Interviewer: How does a small helical protein cover a patch of mostly nonpolar side chains on beta strands while also suiting the polar and charged groups around it? That is the problem at this site on human Mucin-6 (MUC6).

The target sequence is: GHCSLEGGSFVTTFDARPYRFHGTCTYILLQSPQLPEDGALMAVYDKSGVSHSETSLVAVVYLSRQDKIVISQDEVVTNNGEAKWLPYKTRNITVFRQTSTHLQMATSFGLELVVQLRPIFQAYVTVGPQFRGQTRGLCGNFNGDTTDDFTTSMGIAEGTASLFVDSWRAGNCPAALERETDPCS

The 91-residue minibinder starts as: GSEELFERAKELIDRAIEAARRGDFEEAKRLLDEAFKLIEEAARRGLDEDLIEALRWAAKLVREGIEAGNPKLIRIAKYILMIVYWEVERR

The two are predicted to dock like this:
């Protein structure tokens, strides 16, 4: 399964449902019982002067009881508050420079993250087949059905991206701009 | 209670980030020293260890950013503070 976070706050779910949102928050991209130690993948969005979108991706965070890995648009990788030289390896996770413009986080538990650093900070999430039907968050539920990919943190399938995205907020931030819609795509 | 110390420590780290961003490193260090004291008091009062570690994580990055002259670490500390409330809600 593939989920992408591309410029201007565009997302394509594991079931290939595209959407866009506007927000300046941390959001849960992926939670699953397949991630060890209560793992979650999160995305941080902030205002940007780089594109004509109102918000853009600024960091991706993998968080579990063992690891707190941040990959930022500033090309810095940290774990548990310490900056790390690449290649960086833990027991289950390896982070390395894939190319001059891309970083990769590979794991032993079927999660792979590729981060494009330039020209625009973007992220590409790949999960193995064991995740099928067992994901939640902005990347959807990976059940082969796009009609319920907008399932909220309370388990309610919504028809609009804004309610769905707002339900997956994480961190200290105001509610998303629920009345705004993207006039372009 | 320990939650009040946690919230105050978080506020002190956020203020330290702001001071460091404008180059006021003496003020940033002072705020961090106070924050570490509150974090350790909250830990003694039995605040959840994961929350304590998250605050230590953010404060450590601000200190490292100041010491290394690396503003990227200070920006990452801000992203971490944005996540700390989610750790509370997870519980």
């Amino acid at each position: 399964g593939h989920c992408s976070l591309e410029g201007g706050s565009f997302v394509t779910t594991f079931d290939a449902r595209p959407y866009r949102f506007h927000g300046t928050c941390t959001y849960i991209l992926l939670q699953s019982p397949q991630l060890p130690e209560d793992g979650a993948l999160m995305a941080v969005y902030d205002k940007s002067g780089v594109s004509h979108s109102e918000t853009s991706l600024v960091a991706v965070v993998y968080l579990s009881r063992q690891d707190k890995i941040v990959i930022s648009q500033d090309e810095v990788v940290t774990n548990n508050g310490e900056a790390k030289w690449l290649p960086y390896k833990t027991r289950n996770i390896t982070v390395f420079r894939q190319t001059s413009t891309h970083l990769q986080m590979a794991t032993s538990f079927g999660l792979e993250l590729v981060v494009q650093l330039r020209p625009i900070f973007q992220a590409y999430v790949t999960v193995g087949p064991q995740f099928r039907g067992q994901t939640r968050g902005l990347c959807g539920n990976f059940n082969g059905d796009t009609t319920d990919d907008f399932t909220t943190s309370m388990g309610i399938a919504e028809g609009t991206a804004s309610l769905f995205v707002d339900s997956w907020r994480a961190g200290n931030c105001p509610a998303a701009l629920e009345r705004e819609t993207d006039p372009c795509s | 209670g320990s939650e009040e110390l946690f919230e105050r420590a978080k506020e002190l780290i956020d203020r330290a980030i702001e001071a460091a961003r404008r180059g006021d490193f003496e003020e940033a260090k002072r705020l961090l020293d106070e924050a570490f004291k509150l974090i350790e008091e909250a830990a003694r009062r039995g605040l959840d260890e994961d929350l304590i570690e998250a605050l230590r994580w953010a404060a450590k990055l601000v200190r490292e950013g100041i010491e290394a002259g690396n503003p990227k670490l200070i920006r990452i500390a801000k992203y971490i503070l944005m996540i700390v409330y989610w750790e509370v809600e997870r519980r």

Designer: Burying nonpolar surface is generally favorable, but polar groups that lose their water need new partners. All structures and outcomes here are computed predictions rather than measurements, and real binding may differ.

Interviewer: What happens with binder mutations W57Y in helix 3 and I83V in helix 4?

Designer: The starting binder has no reliable placement on the target, so neither old residue has contacts to describe. Predicted affinity stays just as poor. With both side chains smaller, the placement is still uncertain, and the parent sequence is kept.

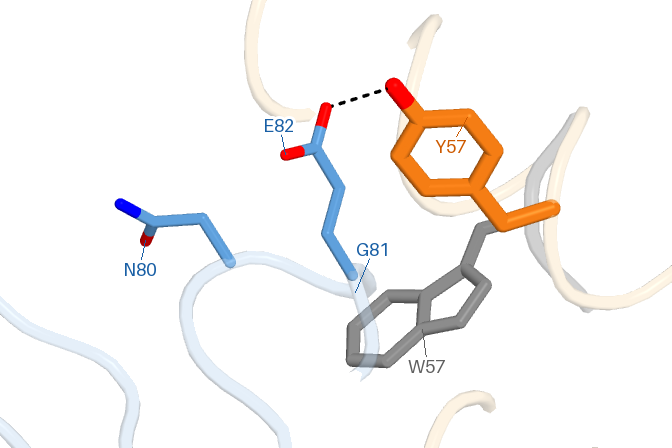
W57Y near target N80, G81 and E82, with the old binder overlaid on the new pose; close-ups show the old side chain in gray, the new one in orange and target residues in blue. Here and below, any dashes link polar atoms that lie close in one sampled model; only those that persist from model to model count as bonds in the text.

Interviewer: And I80L, in the binder's helix 4?

Designer: I80 has no dependable contacts either, and the mutation leaves predicted affinity equally low. Moving a branch of the side chain does not settle the binder, so the parent sequence stands.

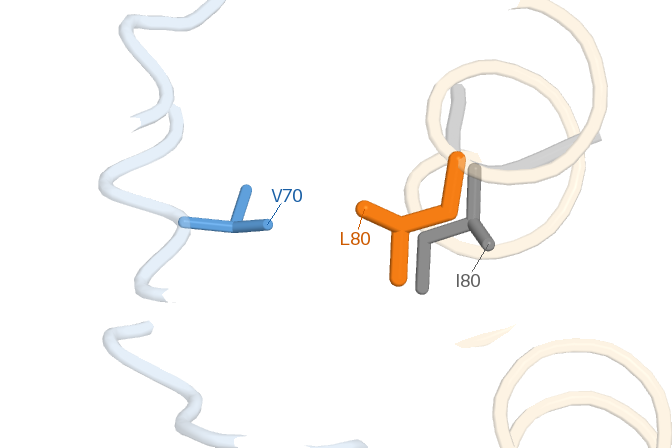
Binder mutation I80L beside target V70.

Interviewer: What about W57Y alone?

Designer: Again, W57 has no defined partner. The mutant is predicted to be no more stable in complex than the start. Its position remains unresolved, and it is set aside.

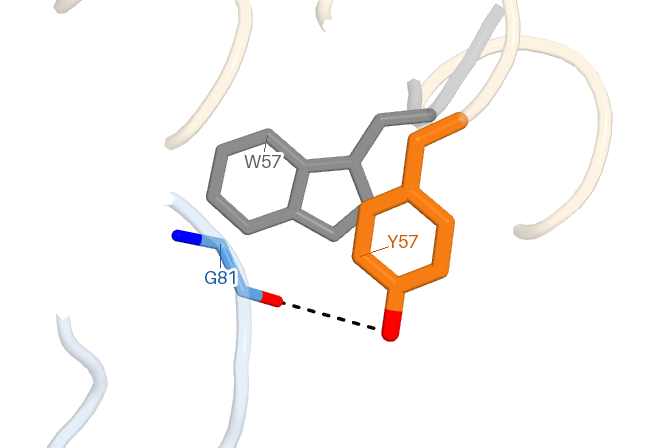
W57Y near target G81, with the old binder overlaid on the new pose.

Interviewer: Suppose W57Y and I80L come together with I76V and A77V, both in helix 4.

Designer: None of the old residues has contacts that can be trusted. Here predicted affinity increases greatly, and this mutant becomes the parent sequence. Binder V76 rests on target V70, V76 and T78, while binder L80 lies against target K68 and V70. Binder Y57 grazes target N80, and binder V77 has no lasting contact.

The reshaped aliphatic side chains may let helix 4 fit the strands. Neither W57Y nor I80L sufficed alone, and the valines were not tested separately, so the credit belongs to the combination.

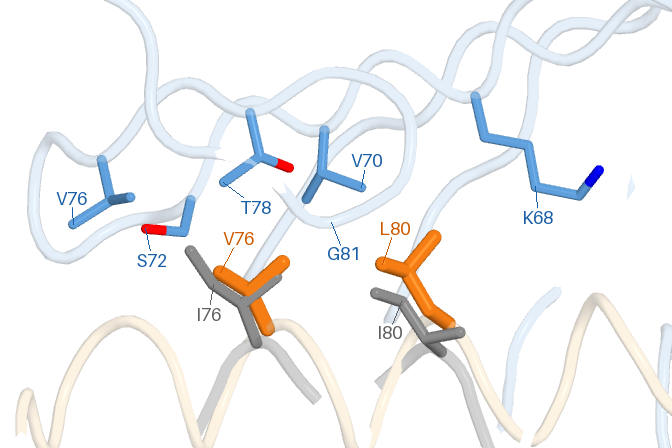
I76V and I80L with target K68, V70, S72, V76, T78 and G81.

Interviewer: What does I83V do in this background?

Designer: Binder I83 sits against target M42, V61 and L63, a nonpolar patch on the strands. Predicted affinity hardly moves. Valine reaches the same residues, which probably explains the tolerance, and binder L61 picks up target G81. The parent sequence keeps isoleucine.

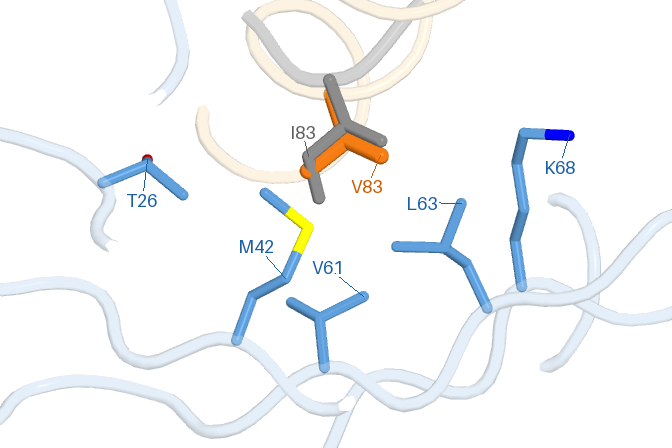
I83V among target T26, M42, V61, L63 and K68.

Interviewer: How about E40L in helix 2, G65A in helix 3 and Y79W in helix 4?

Designer: Binder E40 and G65 make no persistent target contact, while Y79 covers target V44, V58 and A59. The set is predicted neither to stabilize nor to destabilize the complex appreciably, and it is not kept.

L40 and A65 stay out of contact. W79 retains the tyrosine's partners and adds target S72, and binder I83 gains target T26. However, binder V76 loses target V76, and binder E64 comes near the like charge of target E82. These gains and losses may offset each other.

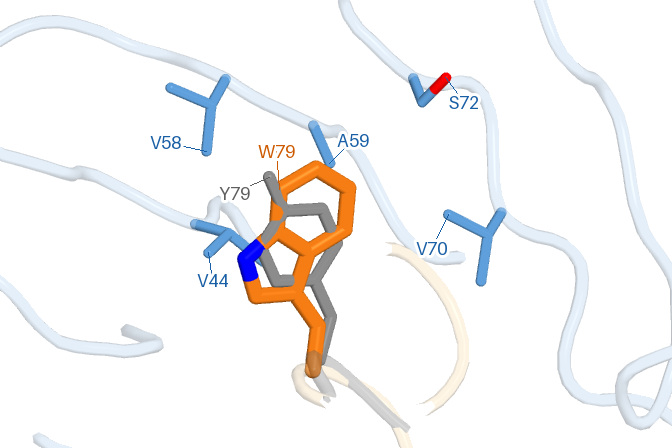
Y79W with target V44, V58, A59, V70 and S72.

Interviewer: What comes of D50E, in helix 3?

Designer: Binder D50 has no regular partner on the target, and predicted affinity is essentially unchanged. Glutamate finds none either, as seems reasonable for the same charge on a slightly longer arm. Elsewhere, binder I83 gains target T26, while binder V76 and W86 lose target V76 and G171, respectively. D50 stays.

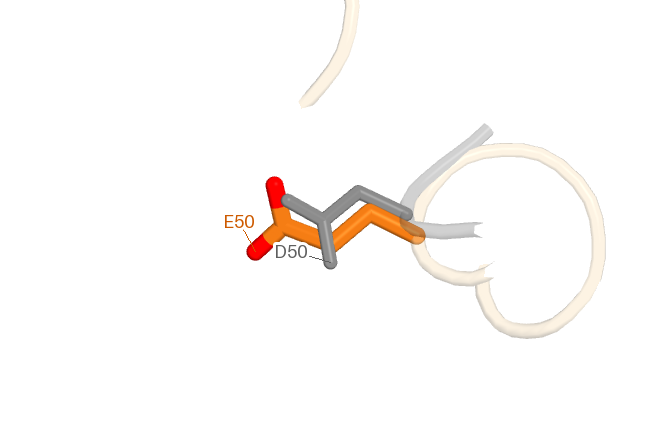
Binder mutation D50E, with no target residue near enough to draw.

Interviewer: Take K78R, Y79W, M82V and E89D, all in helix 4.

Designer: Binder K78 and E89 do not steadily touch the target. Y79 lies on target V44, V58 and A59, and binder M82 brushes target C25, T26, G171 and C173. Together, the mutations are predicted to stabilize the complex greatly, giving a new parent sequence.

W79 keeps the old patch and extends to target V70 and S72. Binder V82 lightly meets target T26, A170, G171, N172 and P174, while binder R78 and D89 remain unengaged. Binder Y57 gains a hydrogen bond to target N80, although binder V76 loses target V76 and binder E64 approaches target E82.

The larger ring plausibly buries more nonpolar surface. Yet Y79W brought no net gain in its earlier combination, so it cannot take the credit alone.

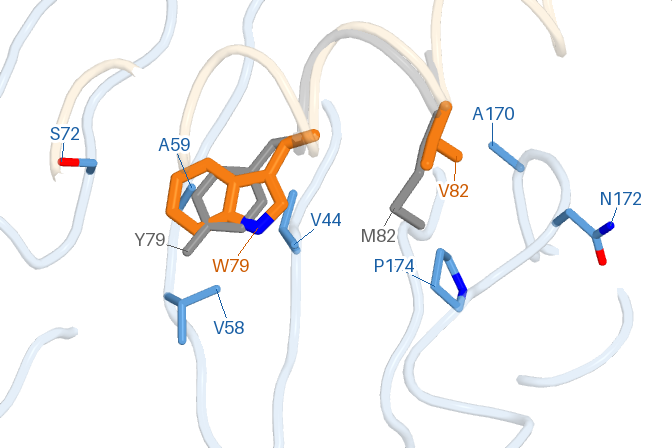
Y79W and M82V with target V44, V58, A59, S72, A170, N172 and P174.

Interviewer: What if R78A is paired with I83V?

Designer: Binder R78 has no stable contact, and I83 touches target M42, V61 and L63. Predicted affinity stays about level, so neither mutation is adopted. A78 has no partner, and V83 holds the same patch.

Binder Y57, V76 and V84 gain packing against target N80, V76 and K68, respectively. Meanwhile, binder W79 and L80 lose target V70, and binder W86 loses target G171. The packing seems to be redistributed without a net benefit.

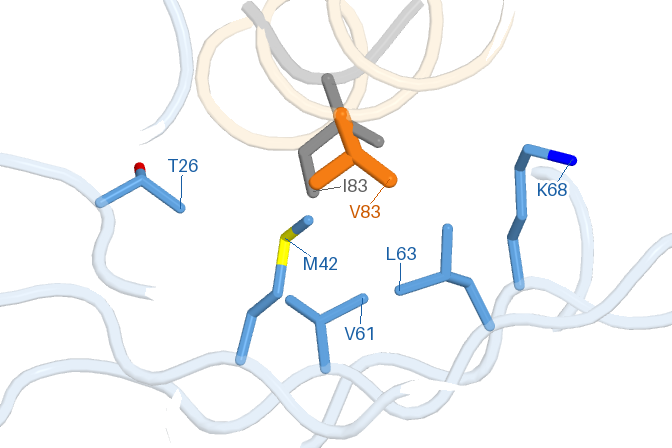
I83V with target T26, M42, V61, L63 and K68.

Interviewer: And R78A by itself?

Designer: The arginine has no steady hold on the target, and removing it makes little difference to predicted affinity. Alanine makes no contact either. Binder W79 loses target V70, and binder R91 nears the like charge of target R65. R78 is retained, though its side chain was probably not essential to the earlier gain.

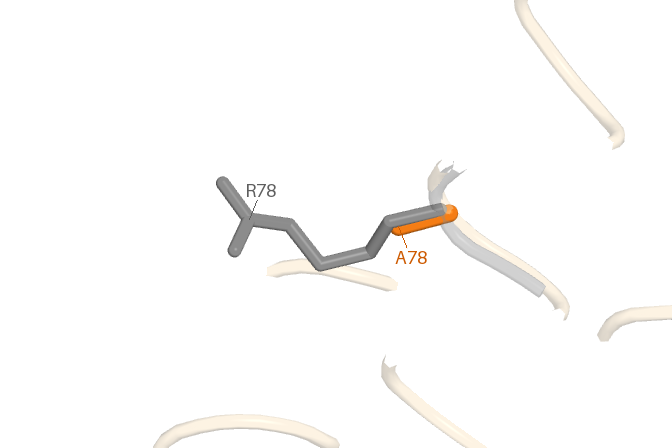
Binder mutation R78A, with no target residue near enough to draw.

Interviewer: How does D50E fare in the present parent sequence?

Designer: D50 still lacks a target partner, and the predicted stability of the complex is much the same. E50 gains nothing and no other contacts shift, suggesting that either acid serves here. The mutation is dropped.

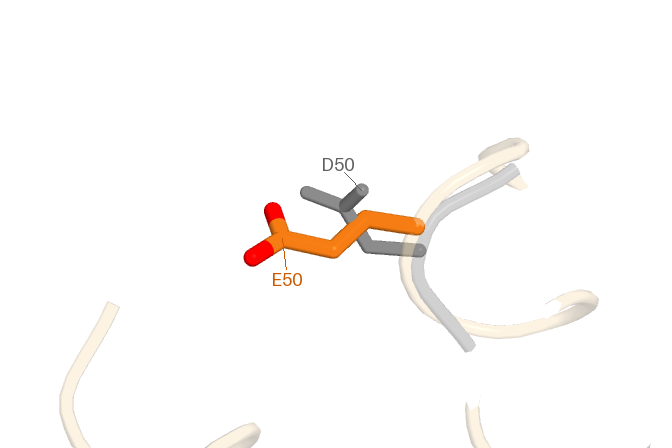
D50E in the binder, with no target residue within drawing range.

Interviewer: And I83V alone, with W79 now in place?

Designer: Binder I83 starts against target M42, V61 and L63. There is no appreciable change in predicted affinity, so isoleucine remains. Valine keeps target L63 but trades M42 and V61 for K68, while binder W79 and W86 lose target V70 and G171, respectively.

Binder R21 forms a salt bridge with target D182, binder R75 hydrogen bonds to the backbone of target S185, and binder E18 nears the like charge of target E178. Despite these shifts, the position appears to accept either branched residue.

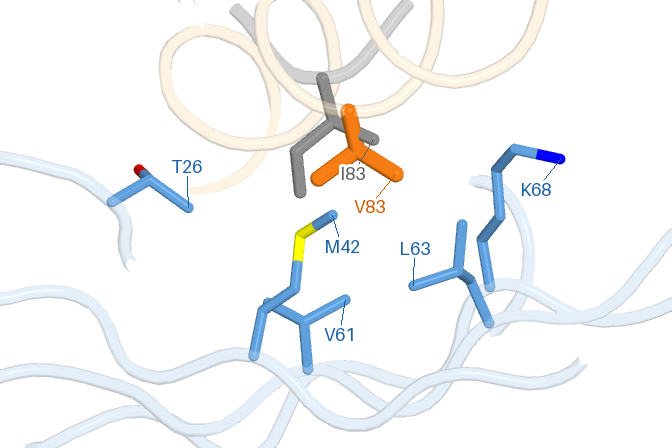
I83V beside target T26, M42, V61, L63 and K68.

Interviewer: What about E64R, in helix 3?

Designer: Binder E64 lies close to E82 in a target loop, putting negative charges together. Predicted affinity increases slightly, and the mutation joins the parent sequence. R64 lies against target E82, forms a salt bridge with it and hydrogen bonds to the backbone of target N80. Binder Y57 gains packing on N80, while binder W79 loses target V70.

Replacing repulsion with attraction is the likely reason. The gain may be small because water competes for such charged groups.

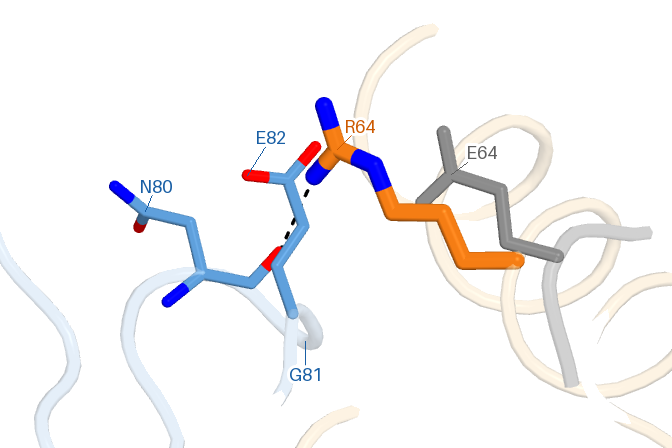
E64R with target N80, G81 and E82.

Interviewer: And L61S, one turn away on that helix?

Designer: Binder L61 leans on target N80. The mutation is predicted to destabilize the complex severely, so leucine stays. Serine only skims N80. Binder R64 loses its hydrogen bond to that residue's backbone, binder Y57 loses target K68, and binder L80 loses target V70.

New hydrogen bonds join binder Y57 to the N80 backbone and binder R75 to target Q73, and binder V76 regains target V76, but these do not compensate. Leucine's bulk probably supports the fit against the loop, and serine also favors a helix less.

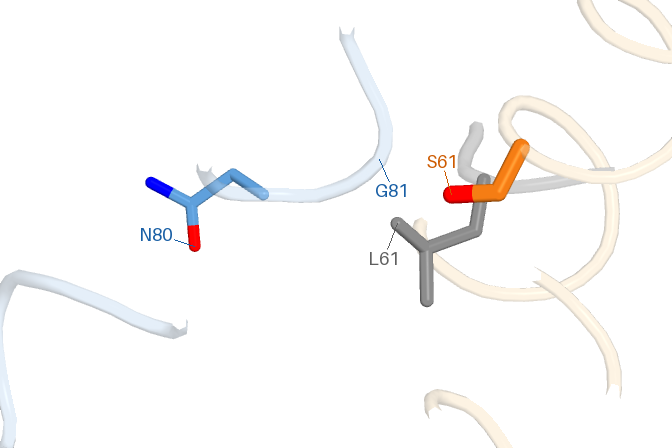
L61S with target N80 and G81.

Interviewer: Which design comes out best overall?

Designer: The one carrying W57Y, E64R, I76V, A77V, K78R, Y79W, I80L, M82V and E89D. Its predicted affinity is far above that of the start, and its interface is modelled with confidence.

Its sequence is: GSEELFERAKELIDRAIEAARRGDFEEAKRLLDEAFKLIEEAARRGLDEDLIEALRYAAKLVRRGIEAGNPKLIRVVRWLLVIVYWEVDRR

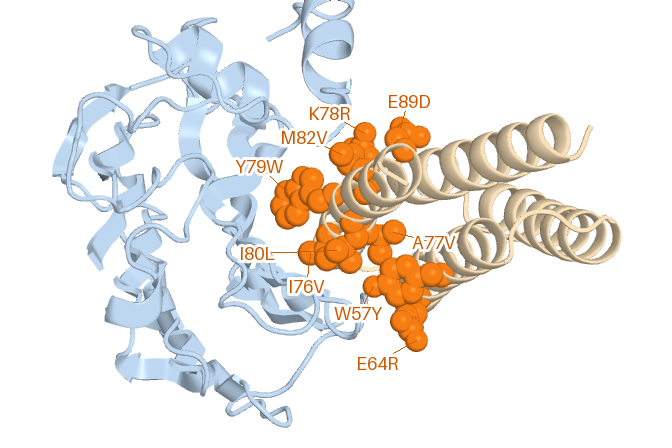
The whole final complex, with the target in pale blue, the binder in pale orange and side chains that differ from the start as orange spheres.

Interviewer: So what does this target want from a binder?

Designer: The predictions favor a nonpolar face of helix 4 laid across the strands. Aliphatic binder V76 and L80 share target V70, and binder position 83 takes isoleucine or valine near target M42, V61 and L63. Large aromatics extend that face, with binder W79 on target V44, V58, A59 and S72, and binder W86 on target I28, M42, A170 and G171. Individual contributions remain uncertain, since the large gains came from grouped mutations and W86 was never varied.

Around that face, they favor complementary charges: binder R64 with target E82, binder R75 with target D74, and binder E87 with target K68, though only the first pairing was tested. At target N80, they favor a hydrogen bond from binder Y57 and a bulky nonpolar side chain such as leucine at binder position 61.

They argue against a small polar residue at 61 and, more mildly, against an acid at 64. The single swaps at binder positions 50 and 78, which lack target partners, offer no predicted benefit.